Side-chain swaps in a minibinder against a Pseudomonas AraC effector-binding domain protein

The target is an AraC effector-binding domain-containing protein from Pseudomonas.

Target sequence: MSLEIVDHPSIEVMGLLFEPGKGEDIAGLWRRFASQVGSIPDRVGDSDWYGVSWQQAGALHYLAAVATEPGASVPSGLLRQEIPAGRYARYVHLGTAPGVATSFRRLFAELLPARGLQPRPGACFEHYTEAFTGIDAQDSQIFLYVPVF

Starting binder: SLFDLFDKIEEKLLKMKEEAKSRGESFTPEELQKVVEKEFAKYLKENGIKYNEAVEVLRWYAAPMFLKAIFWN

All structures and outcomes here are computed predictions, and none has been checked by experiment.

1. For the Y61→K, F71→D mutant, predicted binding is worse than for the start. In binder helix 3, Y61 sits against target F108, P119, R120, C124 and P147 and hydrogen-bonds to the target backbone, while F71 touches target F18. The mutant cannot be placed reliably. Charges probably suit these largely nonpolar sites poorly, and the start remains the working design.

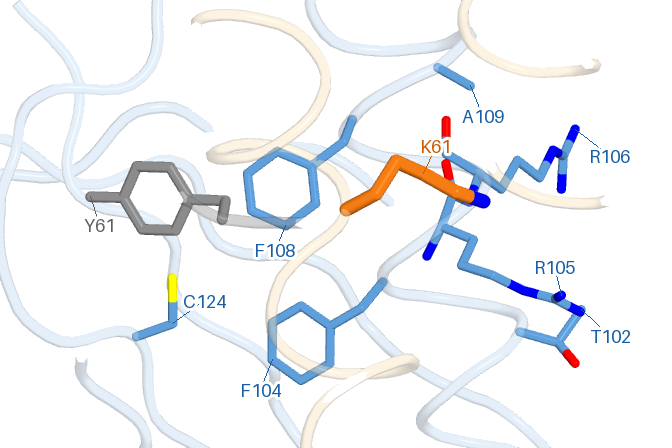
Y61→K overlaid on the earlier pose near target F104, F108 and C124, with the old side chain gray, the new one orange and target residues blue. Each close-up shows one of several predicted models, with close polar atoms joined by dashes; the text goes by what most predictions agree on, which may be fewer bonds.

2. If the binder acquires Q33→L and F71→D, the complex is expected to be less stable. Q33, in helix 2, hydrogen-bonds to target Q55 and the backbone of G58, which a leucine side chain cannot do. Again no dependable binding mode emerges. Both mutants so far share F71→D, making it a suspect, but neither isolates it.

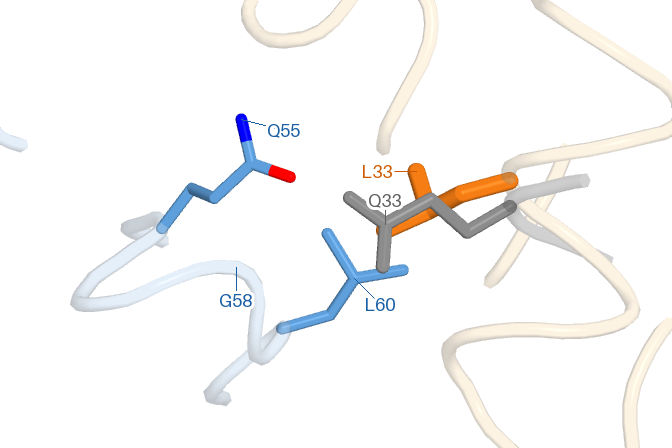
Q33→L overlaid on the earlier pose, beside target Q55, G58 and L60.

3. The binder bearing D7→E is predicted to engage the target more tightly than the working design does. D7, in helix 1, forms a salt bridge with target R105, whereas the longer glutamate finds no lasting partner. The contacts don't explain the gain, but E7 is kept.

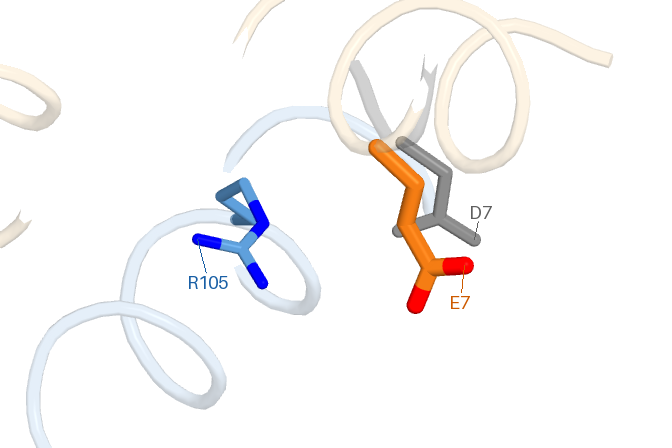
D7→E beside target R105.

4. With W60→Y, A63→K and K68→L in place, the binder outperforms the working design in the model. Position 60 still grazes target Q55, and 63 still rests on target L60. Binder K68 has a salt bridge to target E126 and a hydrogen bond to Y128; leucine gives these up and lies against target Y62 and F104. Sparing a charge from burial may outweigh the lost bonds, though no single swap can take the credit. All three carry forward.

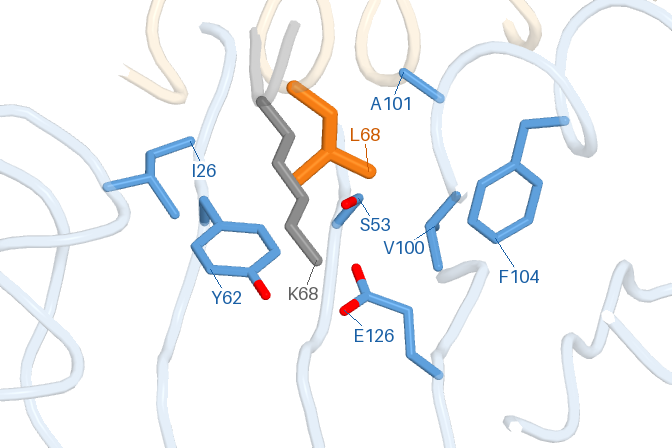
K68→L among target I26, Y62, F104 and E126.

5. The Q33→A mutant is predicted to bind about as well as the working design. Alanine loses the hydrogen bond to the backbone of target G58 but still touches L60, suggesting that the bond adds little here. Q33 stays.

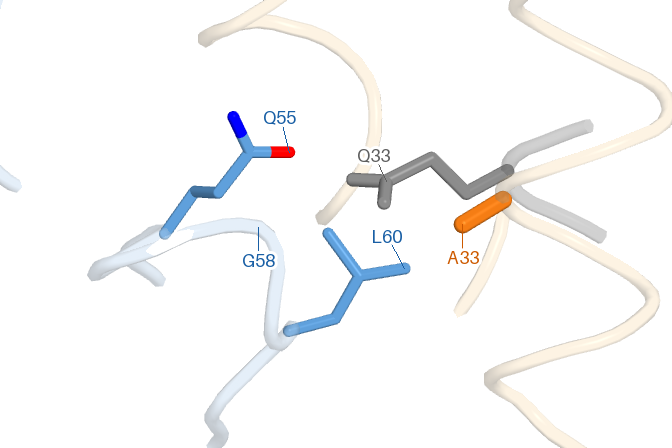
Q33→A near target Q55, G58 and L60.

6. Modeled together, M65→F and L68→I appear to enhance binding. Binder M65 contacts target F104 and F108; the phenyl ring keeps both and also reaches S53, A101 and C124, plausibly filling the pocket better. Binder I68 retains target Y62 and trades F104 for I26 and L60. In helix 1, E7 now forms a salt bridge with target R105. Both swaps join the working design, their separate contributions unknown.

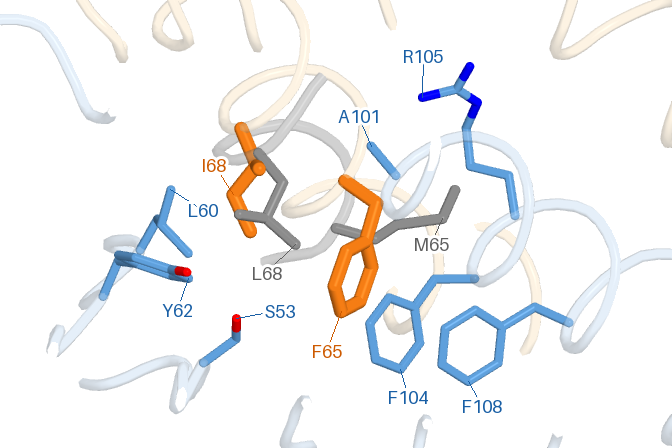
M65→F and L68→I among target S53, L60, Y62, A101, F104 and F108.

7. For the F3→V, F6→Y, K63→R mutant, the computed interface is weaker. Binder F3 spreads across target T102, R105, R106, A109 and E110, while the smaller valine only brushes the last two. Binder Y6 keeps the old contacts and R63 hydrogen-bonds to target Q55, but E7 loses its salt bridge. Reduced contact along helix 1 is a plausible cause, and all three swaps are dropped.

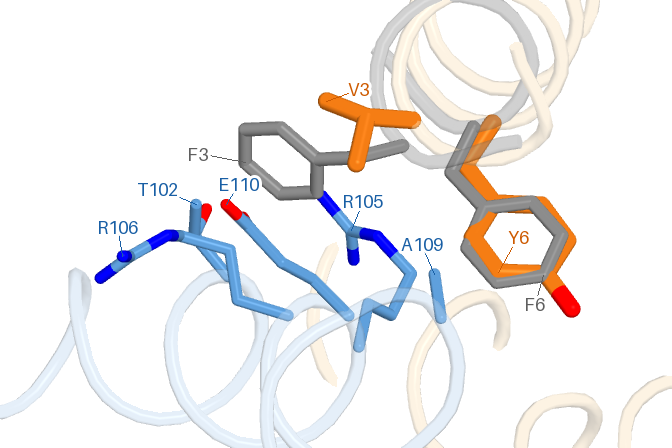
F3→V and F6→Y against target T102, R105, R106, A109 and E110.

8. Given S26→F, the complex is expected to be more stable. Neither serine nor phenylalanine at this binder loop position touches the target consistently, so the contacts offer no explanation. F26 is carried forward.

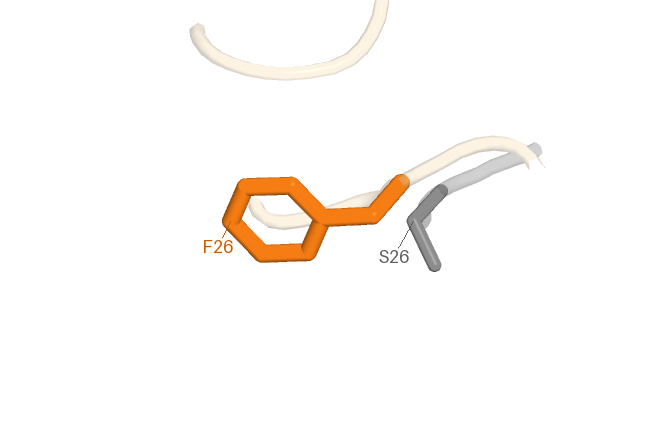
S26→F, with no target residue near enough to draw.

9. The binder bearing F65→K is predicted to hold the target far less tightly than the working design does. No trustworthy pose is found. The likely trouble is that a charged, flexible side chain replaces a ring nestled among target A101, F104, F108 and C124. F65 stays.

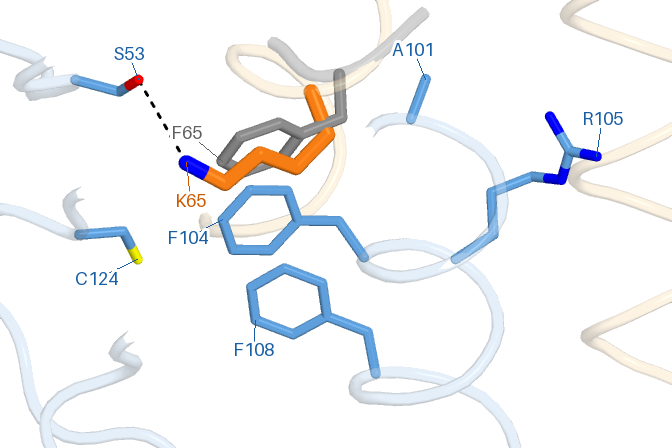
F65→K near target A101, F104, R105, F108 and C124.

10. With P64→L and L67→W in place, the binder is predicted to outperform the working design. Binder P64 touches target Q55, whereas leucine reaches S53 and W54. Binder L67 meets only target L60, while tryptophan also covers F18, P20, H61 and Y62. A broad ring should suit that aromatic-rich patch, and removing proline may steady helix 3. Binder F26 now touches target G23 as well. Both swaps are kept.

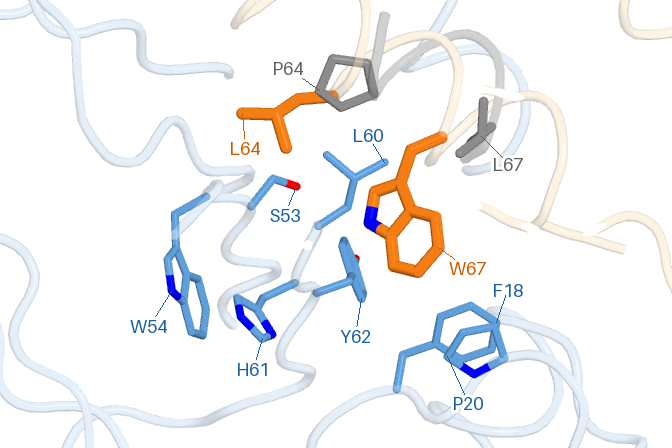
P64→L and L67→W among target F18, P20, S53, W54, L60, H61 and Y62.

11. The F65→E mutant binds far worse in the model. Glutamate lies against the same target residues as the ring, F104, R105 and F108, but forms no salt bridge with the arginine. Since both charge signs fare badly here, the site seems to need a nonpolar occupant. F65 is retained.

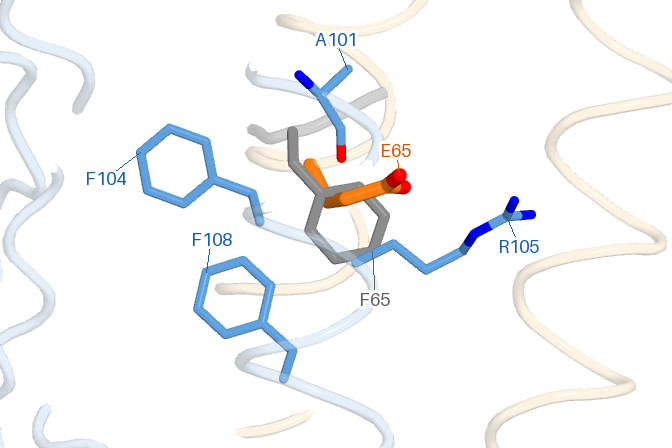
F65→E beside target A101, F104, R105 and F108.

12. Modeling Y60→H suggests that it impairs binding. Binder Y60 rests against target Q55 and G122 and hydrogen-bonds to the backbone of each. Histidine bonds only to Q55, perhaps because it is too short to span both. Y60 stays.

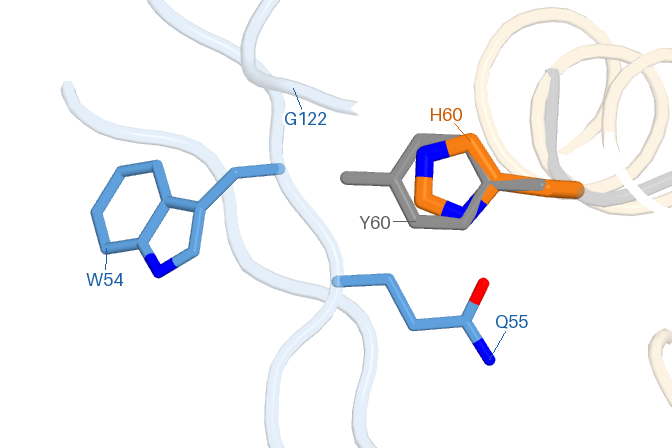
Y60→H near target W54, Q55 and G122.

13. For P29→F, the predicted interface is far weaker. In helix 2, P29 sits on target P20. Phenylalanine goes to target L60 instead, and binder Q33 loses its contacts with target Q55, G58 and L60. Because Q33→A was tolerated earlier, the bulky ring probably disturbs the seating of the helix beyond those hydrogen bonds. The swap is discarded.

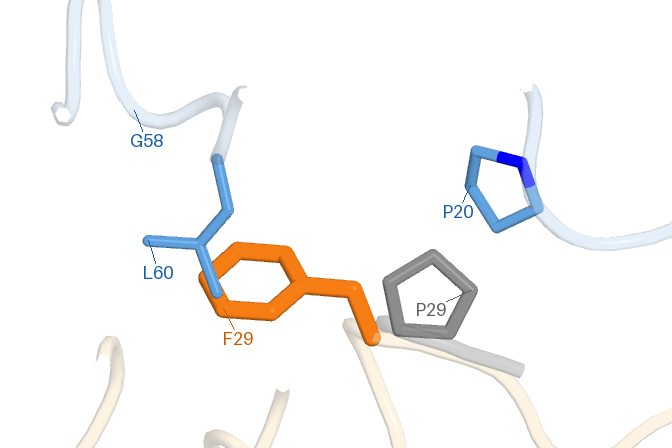
P29→F near target P20, G58 and L60.

14. Should the binder acquire L2→E, the complex is expected to be far less stable. Binder L2 touches only target A109, and the mutant has no reliable placement. A negative charge near target E110 might be unwelcome, but so small a contact hardly explains so large a loss. L2 remains.

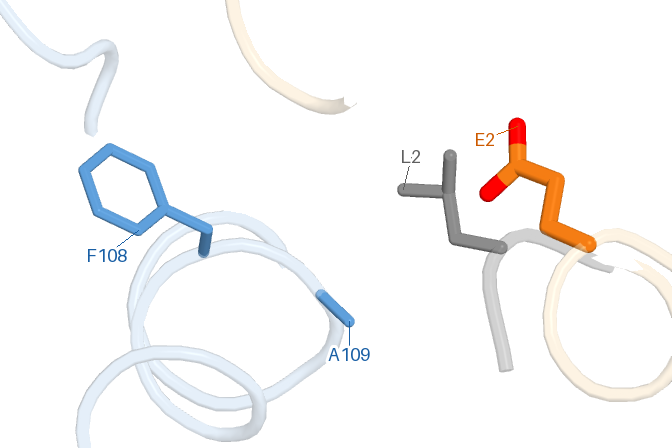
L2→E beside target F108 and A109.

15. The binder bearing F3→I is predicted to engage the target about as tightly as the working design does. By now binder F3 contacts only target A109 and E110, and isoleucine reaches both, so a ring seems unnecessary in this setting. The working design keeps F3.

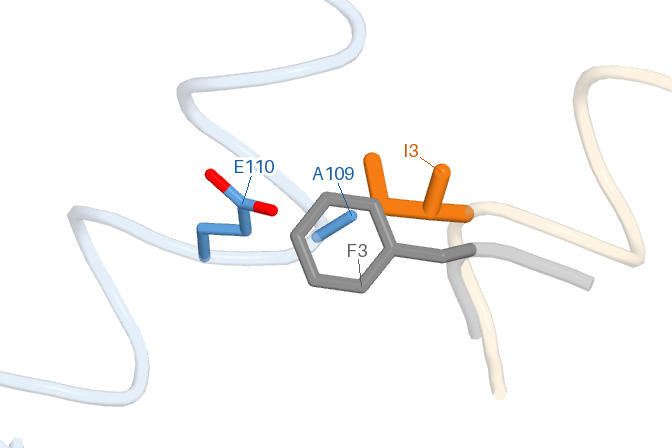
F3→I against target A109 and E110.

16. With L64→A in place, predicted binding falls far below that of the working design. Leucine fits against target S53 and W54, while alanine merely skims S53 and L60. Binder K63 gains a hydrogen bond to target Q55, but Q33 loses its contacts. This single swap suggests that bulk at 64 matters in its own right, and L64 stays.

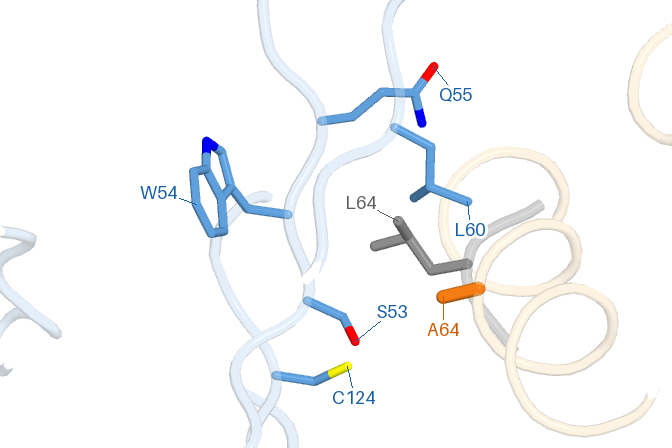
L64→A near target S53, W54, Q55 and L60.

The best design overall is mutant 10, predicted to bind far better than the start. It carries D7→E, S26→F, W60→Y, A63→K, P64→L, M65→F, L67→W and K68→I.

Final binder: SLFDLFEKIEEKLLKMKEEAKSRGEFFTPEELQKVVEKEFAKYLKENGIKYNEAVEVLRYYAKLFFWIAIFWN

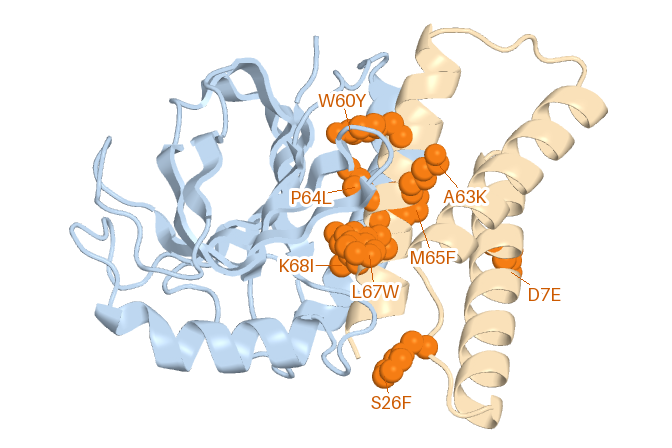
The final complex, with the target pale blue, the binder pale orange and side chains that differ from the start as orange spheres.

The predictions favor a binder whose helix 3 presents large nonpolar side chains. The clearest cases are phenylalanine at 65, against target F104 and F108, and leucine at 64, against target S53 and W54. Tyrosine at 60, which hydrogen-bonds to separate stretches of target backbone, is preferred over histidine. Binder Y61, W67, I68 and F71 extend the packed face, though they were changed only in combinations, and W72 makes broad contact but was never varied.

Around that core, the predictions favor leucine at binder position 2, phenylalanine or isoleucine at 3 and proline at 29, along with E7 and F26 for less clear reasons. They argue against a charge at 65, glutamate at 2, a bulky ring at 29 and trimming 64 to alanine, and more tentatively against charges at 61 and 71.